# A helical minibinder against the FKBP-type domain of trigger factor

The target is the FKBP-type prolyl isomerase domain of trigger factor, a ribosome-associated chaperone, from *Maridesulfovibrio salexigens*. Its site is a patch of aromatic and aliphatic side chains, bordered by loops and a short helix that carry charged groups. The binder is a 72-residue protein of three helices.

Target sequence: GELASVTFSAEMDGEPIPGVQADNFDLPIGEGHSLEEFEEFVKTLKAGESGETDITFPEDFINSDLAGKTATMKVTVHAVKERKMP

Starting binder: DERIIRRLTRIVRRAARGDERAAYRAQRRVPRVTDEAYFRGLHTRRVRRAVMFAHLAVNIIINTLEERRRQQ

Structure prediction before any mutation:
Amino acid sequence: GELASVTFSAEMDGEPIPGVQADNFDLPIGEGHSLEEFEEFVKTLKAGESGETDITFPEDFINSDLAGKTATMKVTVHAVKERKMP
Amino acid sequence: DERIIRRLTRIVRRAARGDERAAYRAQRRVPRVTDEAYFRGLHTRRVRRAVMFAHLAVNIIINTLEERRRQQ
């Protein structure tokens, strides 16, 4: 499987969502380890590219401000690397 | 399946209610549970969603704690 090292942030109604951001987050991609739409979006980005996509959080998400909401995720892909099997 | 999903949910809830040590523990444990699902071939849509959102939730928790400490 592959991992994408990404930086992301989220906005709702044009305002940044506090705490929904990450630097160098390793996201599993390929072989069906993430949401199909999100995985396909991330795969369209080359290292160093940025893009935006919508993600809908589950109703039981730990952050009640996000539960059941759709946010615009801005994603920058830093690298794609191979996941080592443990 | 349901066992993997429940385990991820518990880890995230502990991180959200715990101190920094609980959050960093979750940061190590969520990938291990993800790997376990991998080896067992558990790639259902429900498991994939649970894995993705567990990783996001833990990362958000860690970032929030670290940001607050840097601003104090």

All structures and effects on binding described here are computed predictions, not measurements.

At the start, binder helix 3 lies across target F8, F25, F38, F57 and F61. Helix 2 reaches target R83 and M85, and helix 1 rests against target I62. Each candidate makes one or two substitutions in the current lead, the best binder so far, and is compared with it.

## Helix 3 and the end of helix 2

The first candidate combines F to M at position 39 with R to V at position 49. Binder F39 rests on target M85, while R49 only grazes target L35, T56 and P58. Should the pair be adopted, the target is predicted to be held more weakly. No reliable bound arrangement emerges, and the loss cannot be assigned to either substitution alone.

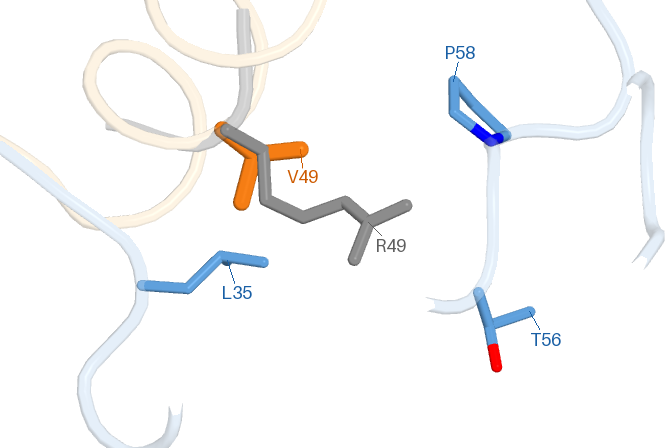
R to V at position 49, overlaid on the earlier pose, with the old side chain gray, the new one orange, and target L35, T56 and P58 blue. The close-ups each come from a single predicted structure, whose polar contacts are dashed; only those that persist from model to model count as bonds in the text.

Binder I60 sits against target V20 and F61. For I to T at position 60, the computed verdict is a loss. The binder's placement becomes uncertain, plausibly because threonine offers less nonpolar surface and brings a hydroxyl between two hydrophobic partners.

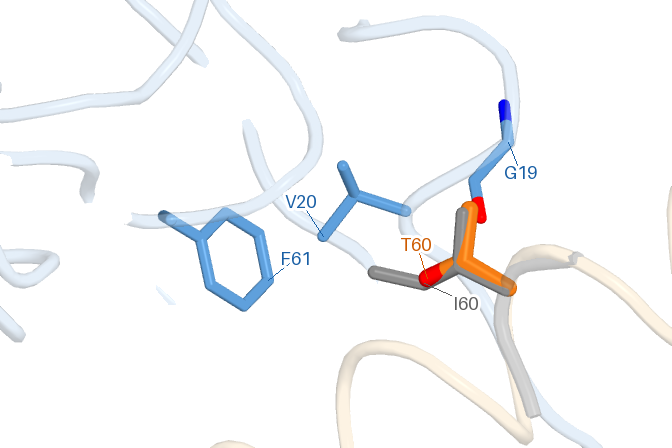
I to T at position 60, overlaid on the earlier pose beside target G19, V20 and F61.

Farther along helix 3, E67 has no lasting contact with the target. Calculations indicate that E to G at position 67 disfavors complex formation. No dependable complex is modelled. Contacts do not explain the result, although glycine's flexibility may destabilize the helix.

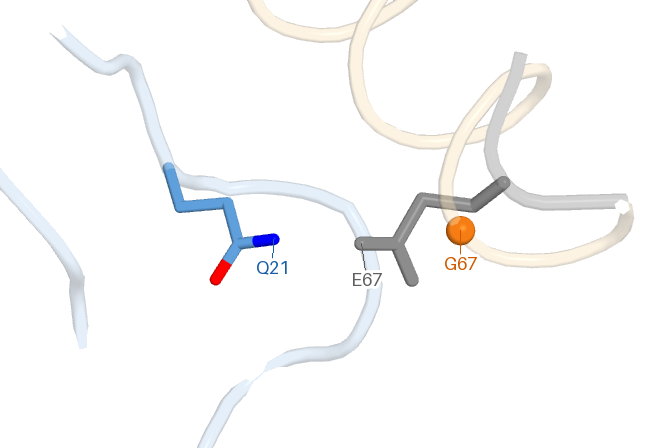
E to G at position 67, shown with target Q21.

The next candidate makes R to L at position 49, where the arginine skims target L35, T56 and P58. Introducing it is expected to lower binding, and the bound geometry is again unresolved. Both candidates with an aliphatic residue here fare worse, which suggests that this peripheral position suits a long, charged side chain.

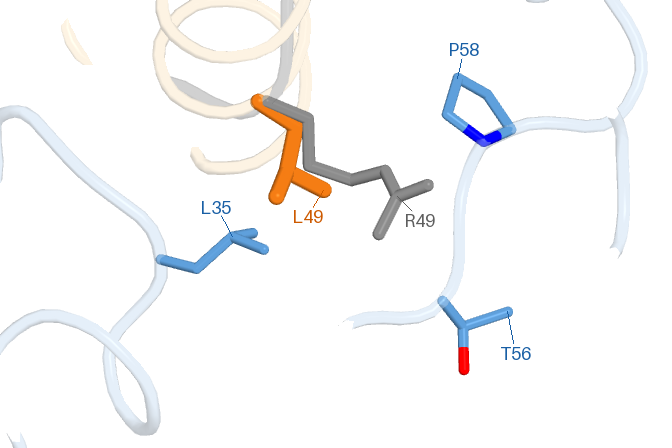
R to L at position 49, overlaid on the earlier pose beside target L35, T56 and P58.

## The middle of helix 2

Binder R29 makes no persistent contact with the target. Should R to E at position 29 be adopted, the target is predicted to be held about equally tightly. The glutamate finds no partner either, which probably explains why charge reversal is tolerated. The starting design remains the current lead.

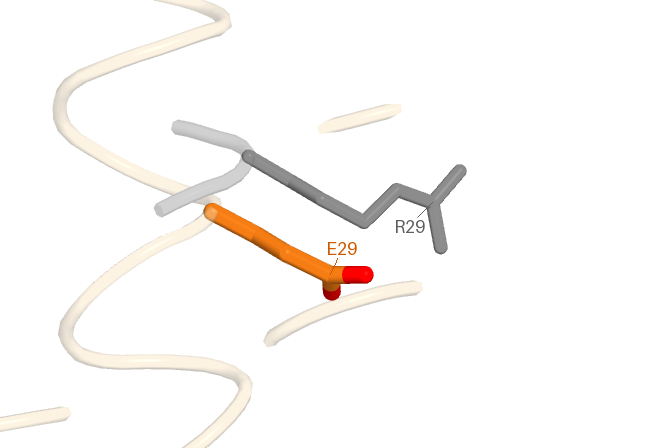
R to E at position 29, with no target residue near enough to be drawn.

Binder P31 only brushes target R83. For P to F at position 31, the computed verdict is a gain, and this candidate becomes the current lead. The ring lies against target L3, D26, P28 and R83. Elsewhere, binder Y38, I60 and N63 gain packing against target M85, F8 and Q21, respectively, while binder H55 leaves target F25. Phenylalanine probably covers surface that proline cannot reach, and restoring a backbone amide hydrogen may also steady the helix.

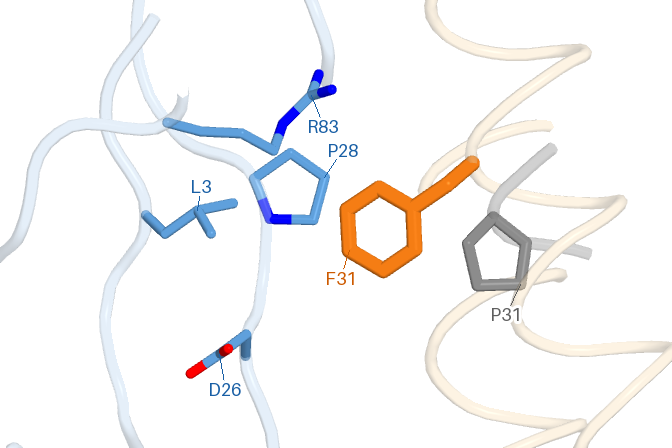
P to F at position 31, among target L3, D26, P28 and R83.

## Helices 1 and 3 against the target loops

In helix 1, V12 rests on target I62. Calculations indicate that V to W at position 12 strongly disfavors complex formation. The binder has no well-defined placement, perhaps because an indole cannot fit where a small branched side chain meets the loop.

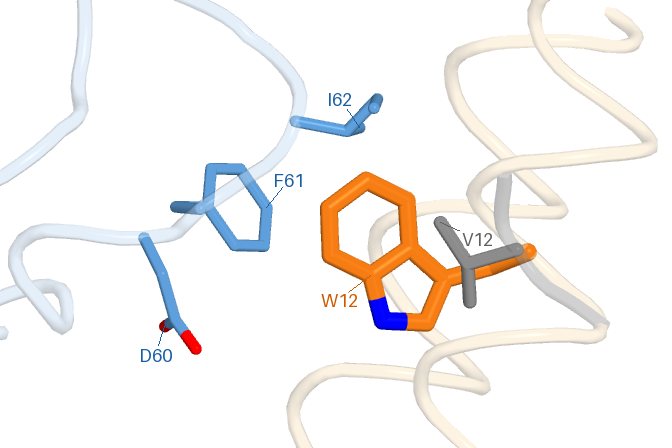
V to W at position 12, overlaid on the earlier pose beside target D60, F61 and I62.

Binder F53 nestles among target I55, F57, P58 and F61. Introducing F to W at position 53 is expected to lower binding sharply. No trustworthy complex is available to inspect, but the likely cause is size: a pocket that accepts one ring need not accept two fused rings.

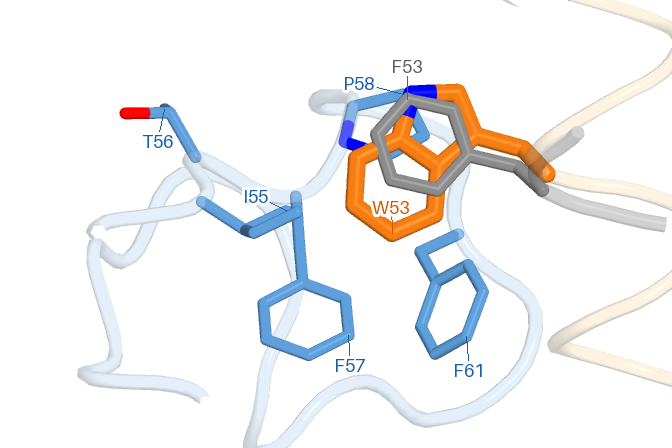
F to W at position 53, among target I55, T56, F57, P58 and F61.

Another candidate pairs R to Y at position 48 with N to F at position 59. Binder R48 lies along target G32 and S34, and binder N59 touches target F25. Should both be adopted, the target is predicted to be held far more weakly. The resulting arrangement is uncertain. Tyrosine cannot reproduce the salt bridge to target E39 seen in the starting design, and either ring might crowd the interface, but their effects cannot be separated.

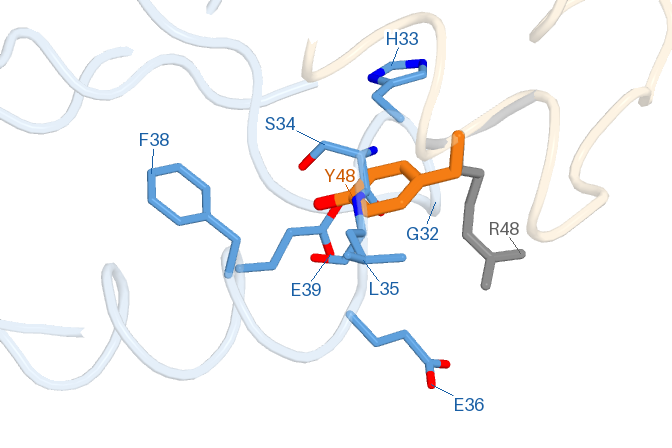
R to Y at position 48, overlaid on the earlier pose near target G32, S34, E36 and E39.

## Around target H33 and the F61 loop

The next candidate joins T to A at position 34 with T to E at position 64. Binder T34 contacts target H33, while T64 scarcely reaches target G19. The computed verdict is a gain, and both substitutions pass into the current lead.

Binder A34 keeps the contact with target H33, and E64 only grazes target N63. Binder F31 adds target F25 and H33 while giving up L3, and binder D35 gains a hydrogen bond to target H33. Binder A16 and H55 lose their contacts with target I62 and P28, respectively. The smaller alanine may let helix 2 settle around the histidine, and both new residues favor helices more than threonine does. Neither can be credited alone.

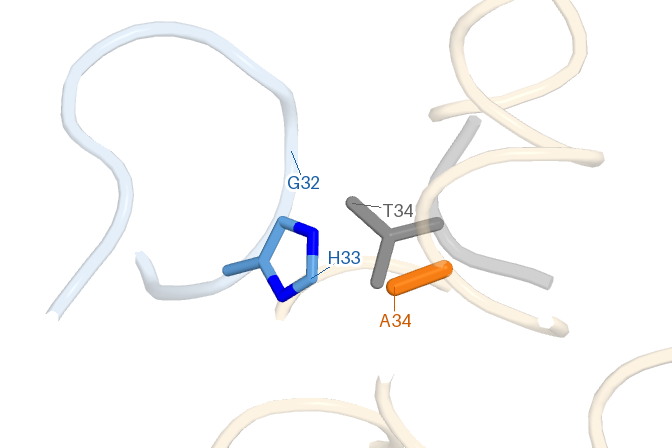
T to A at position 34, beside target G32 and H33.

Binder A57 sits against target F61. Calculations indicate that A to S at position 57 is roughly neutral toward complex formation, so alanine stays. Serine contacts target I62 instead. Among other shifts, binder R49 gains a hydrogen bond to the backbone of target T56, while binder Y38 loses one to the backbone of target G30. The side chain remains small, and the exchanges appear to balance.

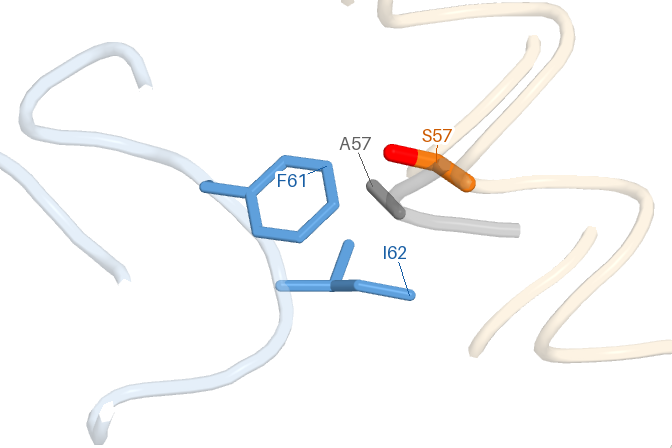
A to S at position 57, beside target F61 and I62.

Binder D35 forms a salt bridge with target R83 and a hydrogen bond with target H33, though it lies near the like charge of target E31. Introducing D to S at position 35 is expected to lower binding. Serine makes only glancing contact with the two former partners, and binder F31 and M52 lose target F25 and I55, respectively. Any relief of repulsion apparently fails to repay the lost polar interactions.

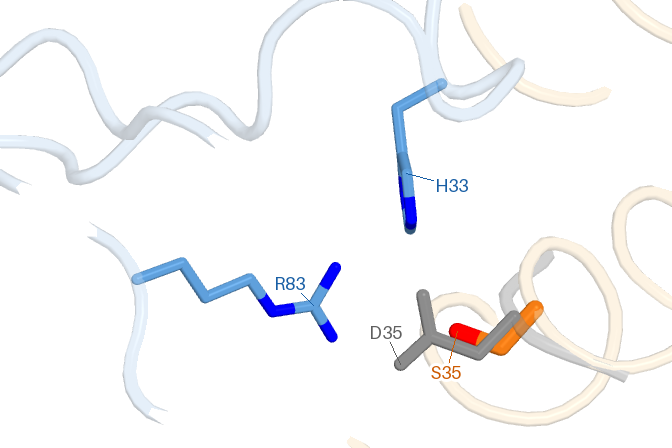
D to S at position 35, with target H33 and R83.

A further candidate replaces the same bridging aspartate by D to E at position 35. Should it be adopted, the target is predicted to be held more weakly. Glutamate keeps the salt bridge to target R83 but not the hydrogen bond to H33, and binder Y38 loses its bond to the backbone of target G30. Taken with the serine result, this suggests that charge is not enough: aspartate has the length to engage both partners.

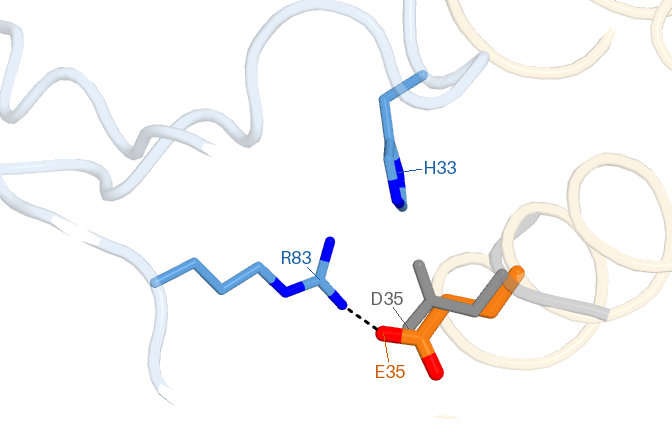
D to E at position 35, with target H33 and R83.

## The aromatic patch and its rim

In the current lead, F53 contacts target I55, T56, F57, P58 and F61. For F to L at position 53, the computed verdict is essentially neutral, and phenylalanine is retained. Leucine still meets target F57, P58 and F61, while contacts elsewhere are both gained and lost. Considered alongside tryptophan, it implies that the pocket accepts a hydrophobic side chain of limited size, aromatic or not.

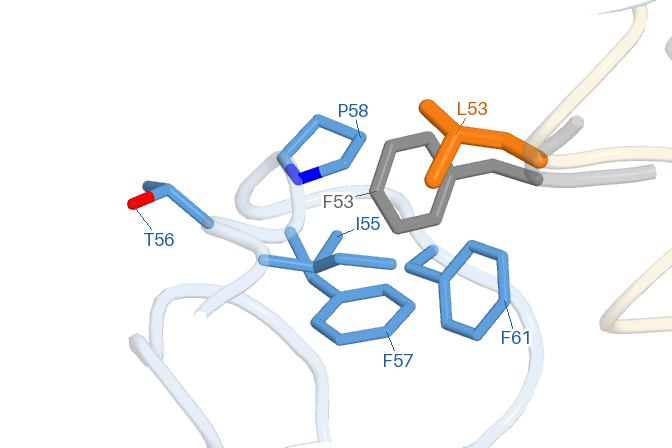
F to L at position 53, among target I55, T56, F57, P58 and F61.

Binder N59 now forms a hydrogen bond to the backbone of target Q21. Calculations indicate that N to I at position 59 strongly favors complex formation, and this candidate becomes the current lead. Isoleucine gives up the hydrogen bond and fits against target F8 and F25, while binder M52 loses contact with target I55. Burying hydrocarbon against two rings is probably worth more than a polar bond for which water competes. The earlier phenylalanine here came with a substitution at position 48, so it does not show whether a ring could serve too.

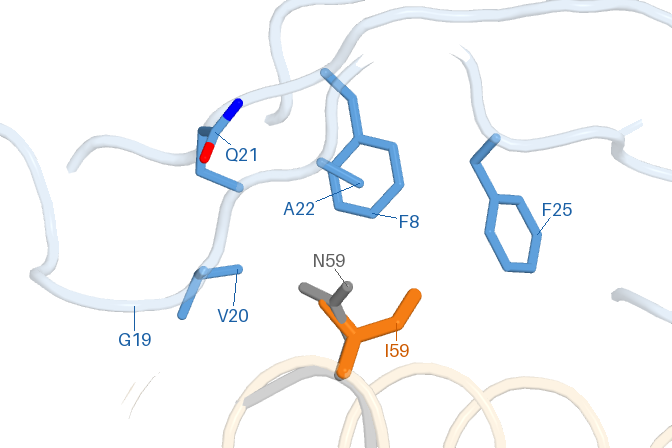
N to I at position 59, near target F8, V20, Q21 and F25.

In helix 1, R13 lightly touches target I62. Introducing R to E at position 13 is expected to leave binding about the same, and it is not carried forward. Glutamate makes equally slight contact, and binder M52 regains target I55. Charge seems to matter little at this edge.

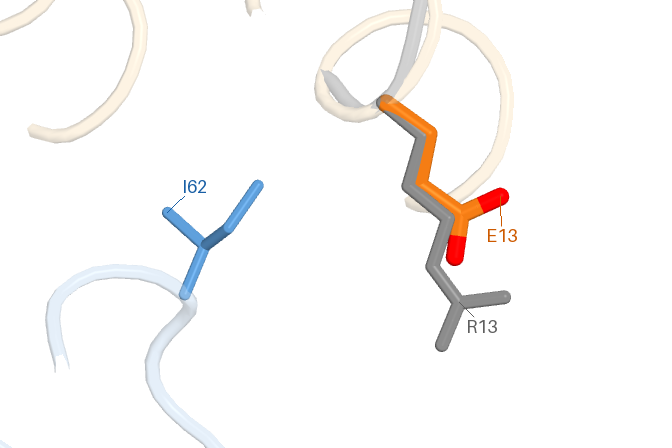
R to E at position 13, beside target I62.

## The interface as a whole

The best design overall carries P to F at position 31, T to A at position 34, N to I at position 59 and T to E at position 64. Its predicted binding is far better than that of the start, and its interface is modelled with confidence.

Final binder: DERIIRRLTRIVRRAARGDERAAYRAQRRVFRVADEAYFRGLHTRRVRRAVMFAHLAVIIIINELEERRRQQ

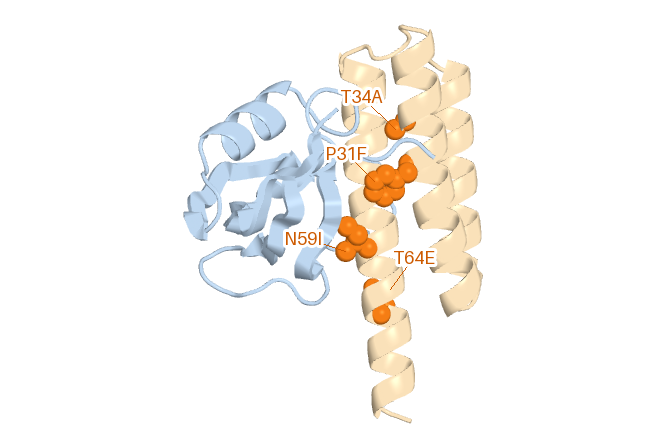
The final complex, with the target pale blue, the binder pale orange, and side chains that differ from the start as orange spheres.

The predictions favor a hydrophobic face on binder helix 3, with I59 against target F8 and F25, I60 against target V20 and F61, and phenylalanine or leucine at position 53. Binder M52 and L56 complete this face in the model, though neither is varied, and position 57 accepts alanine or serine. At the border, binder R45 and R48 pair with target E37 and E39, and arginine is preferred to leucine at position 49.

On helix 2, the favored arrangement places phenylalanine at 31 against target F25, P28 and H33, and aspartate at 35 between target H33 and R83. Alanine at 34 and glutamate at 64 are supported only as a pair. Binder positions 13 and 29 tolerate charge reversal. The predictions argue against tryptophan at 12 or 53, threonine at 60, glycine at 67, and exchanging the aspartate at 35 for either serine or a longer acid.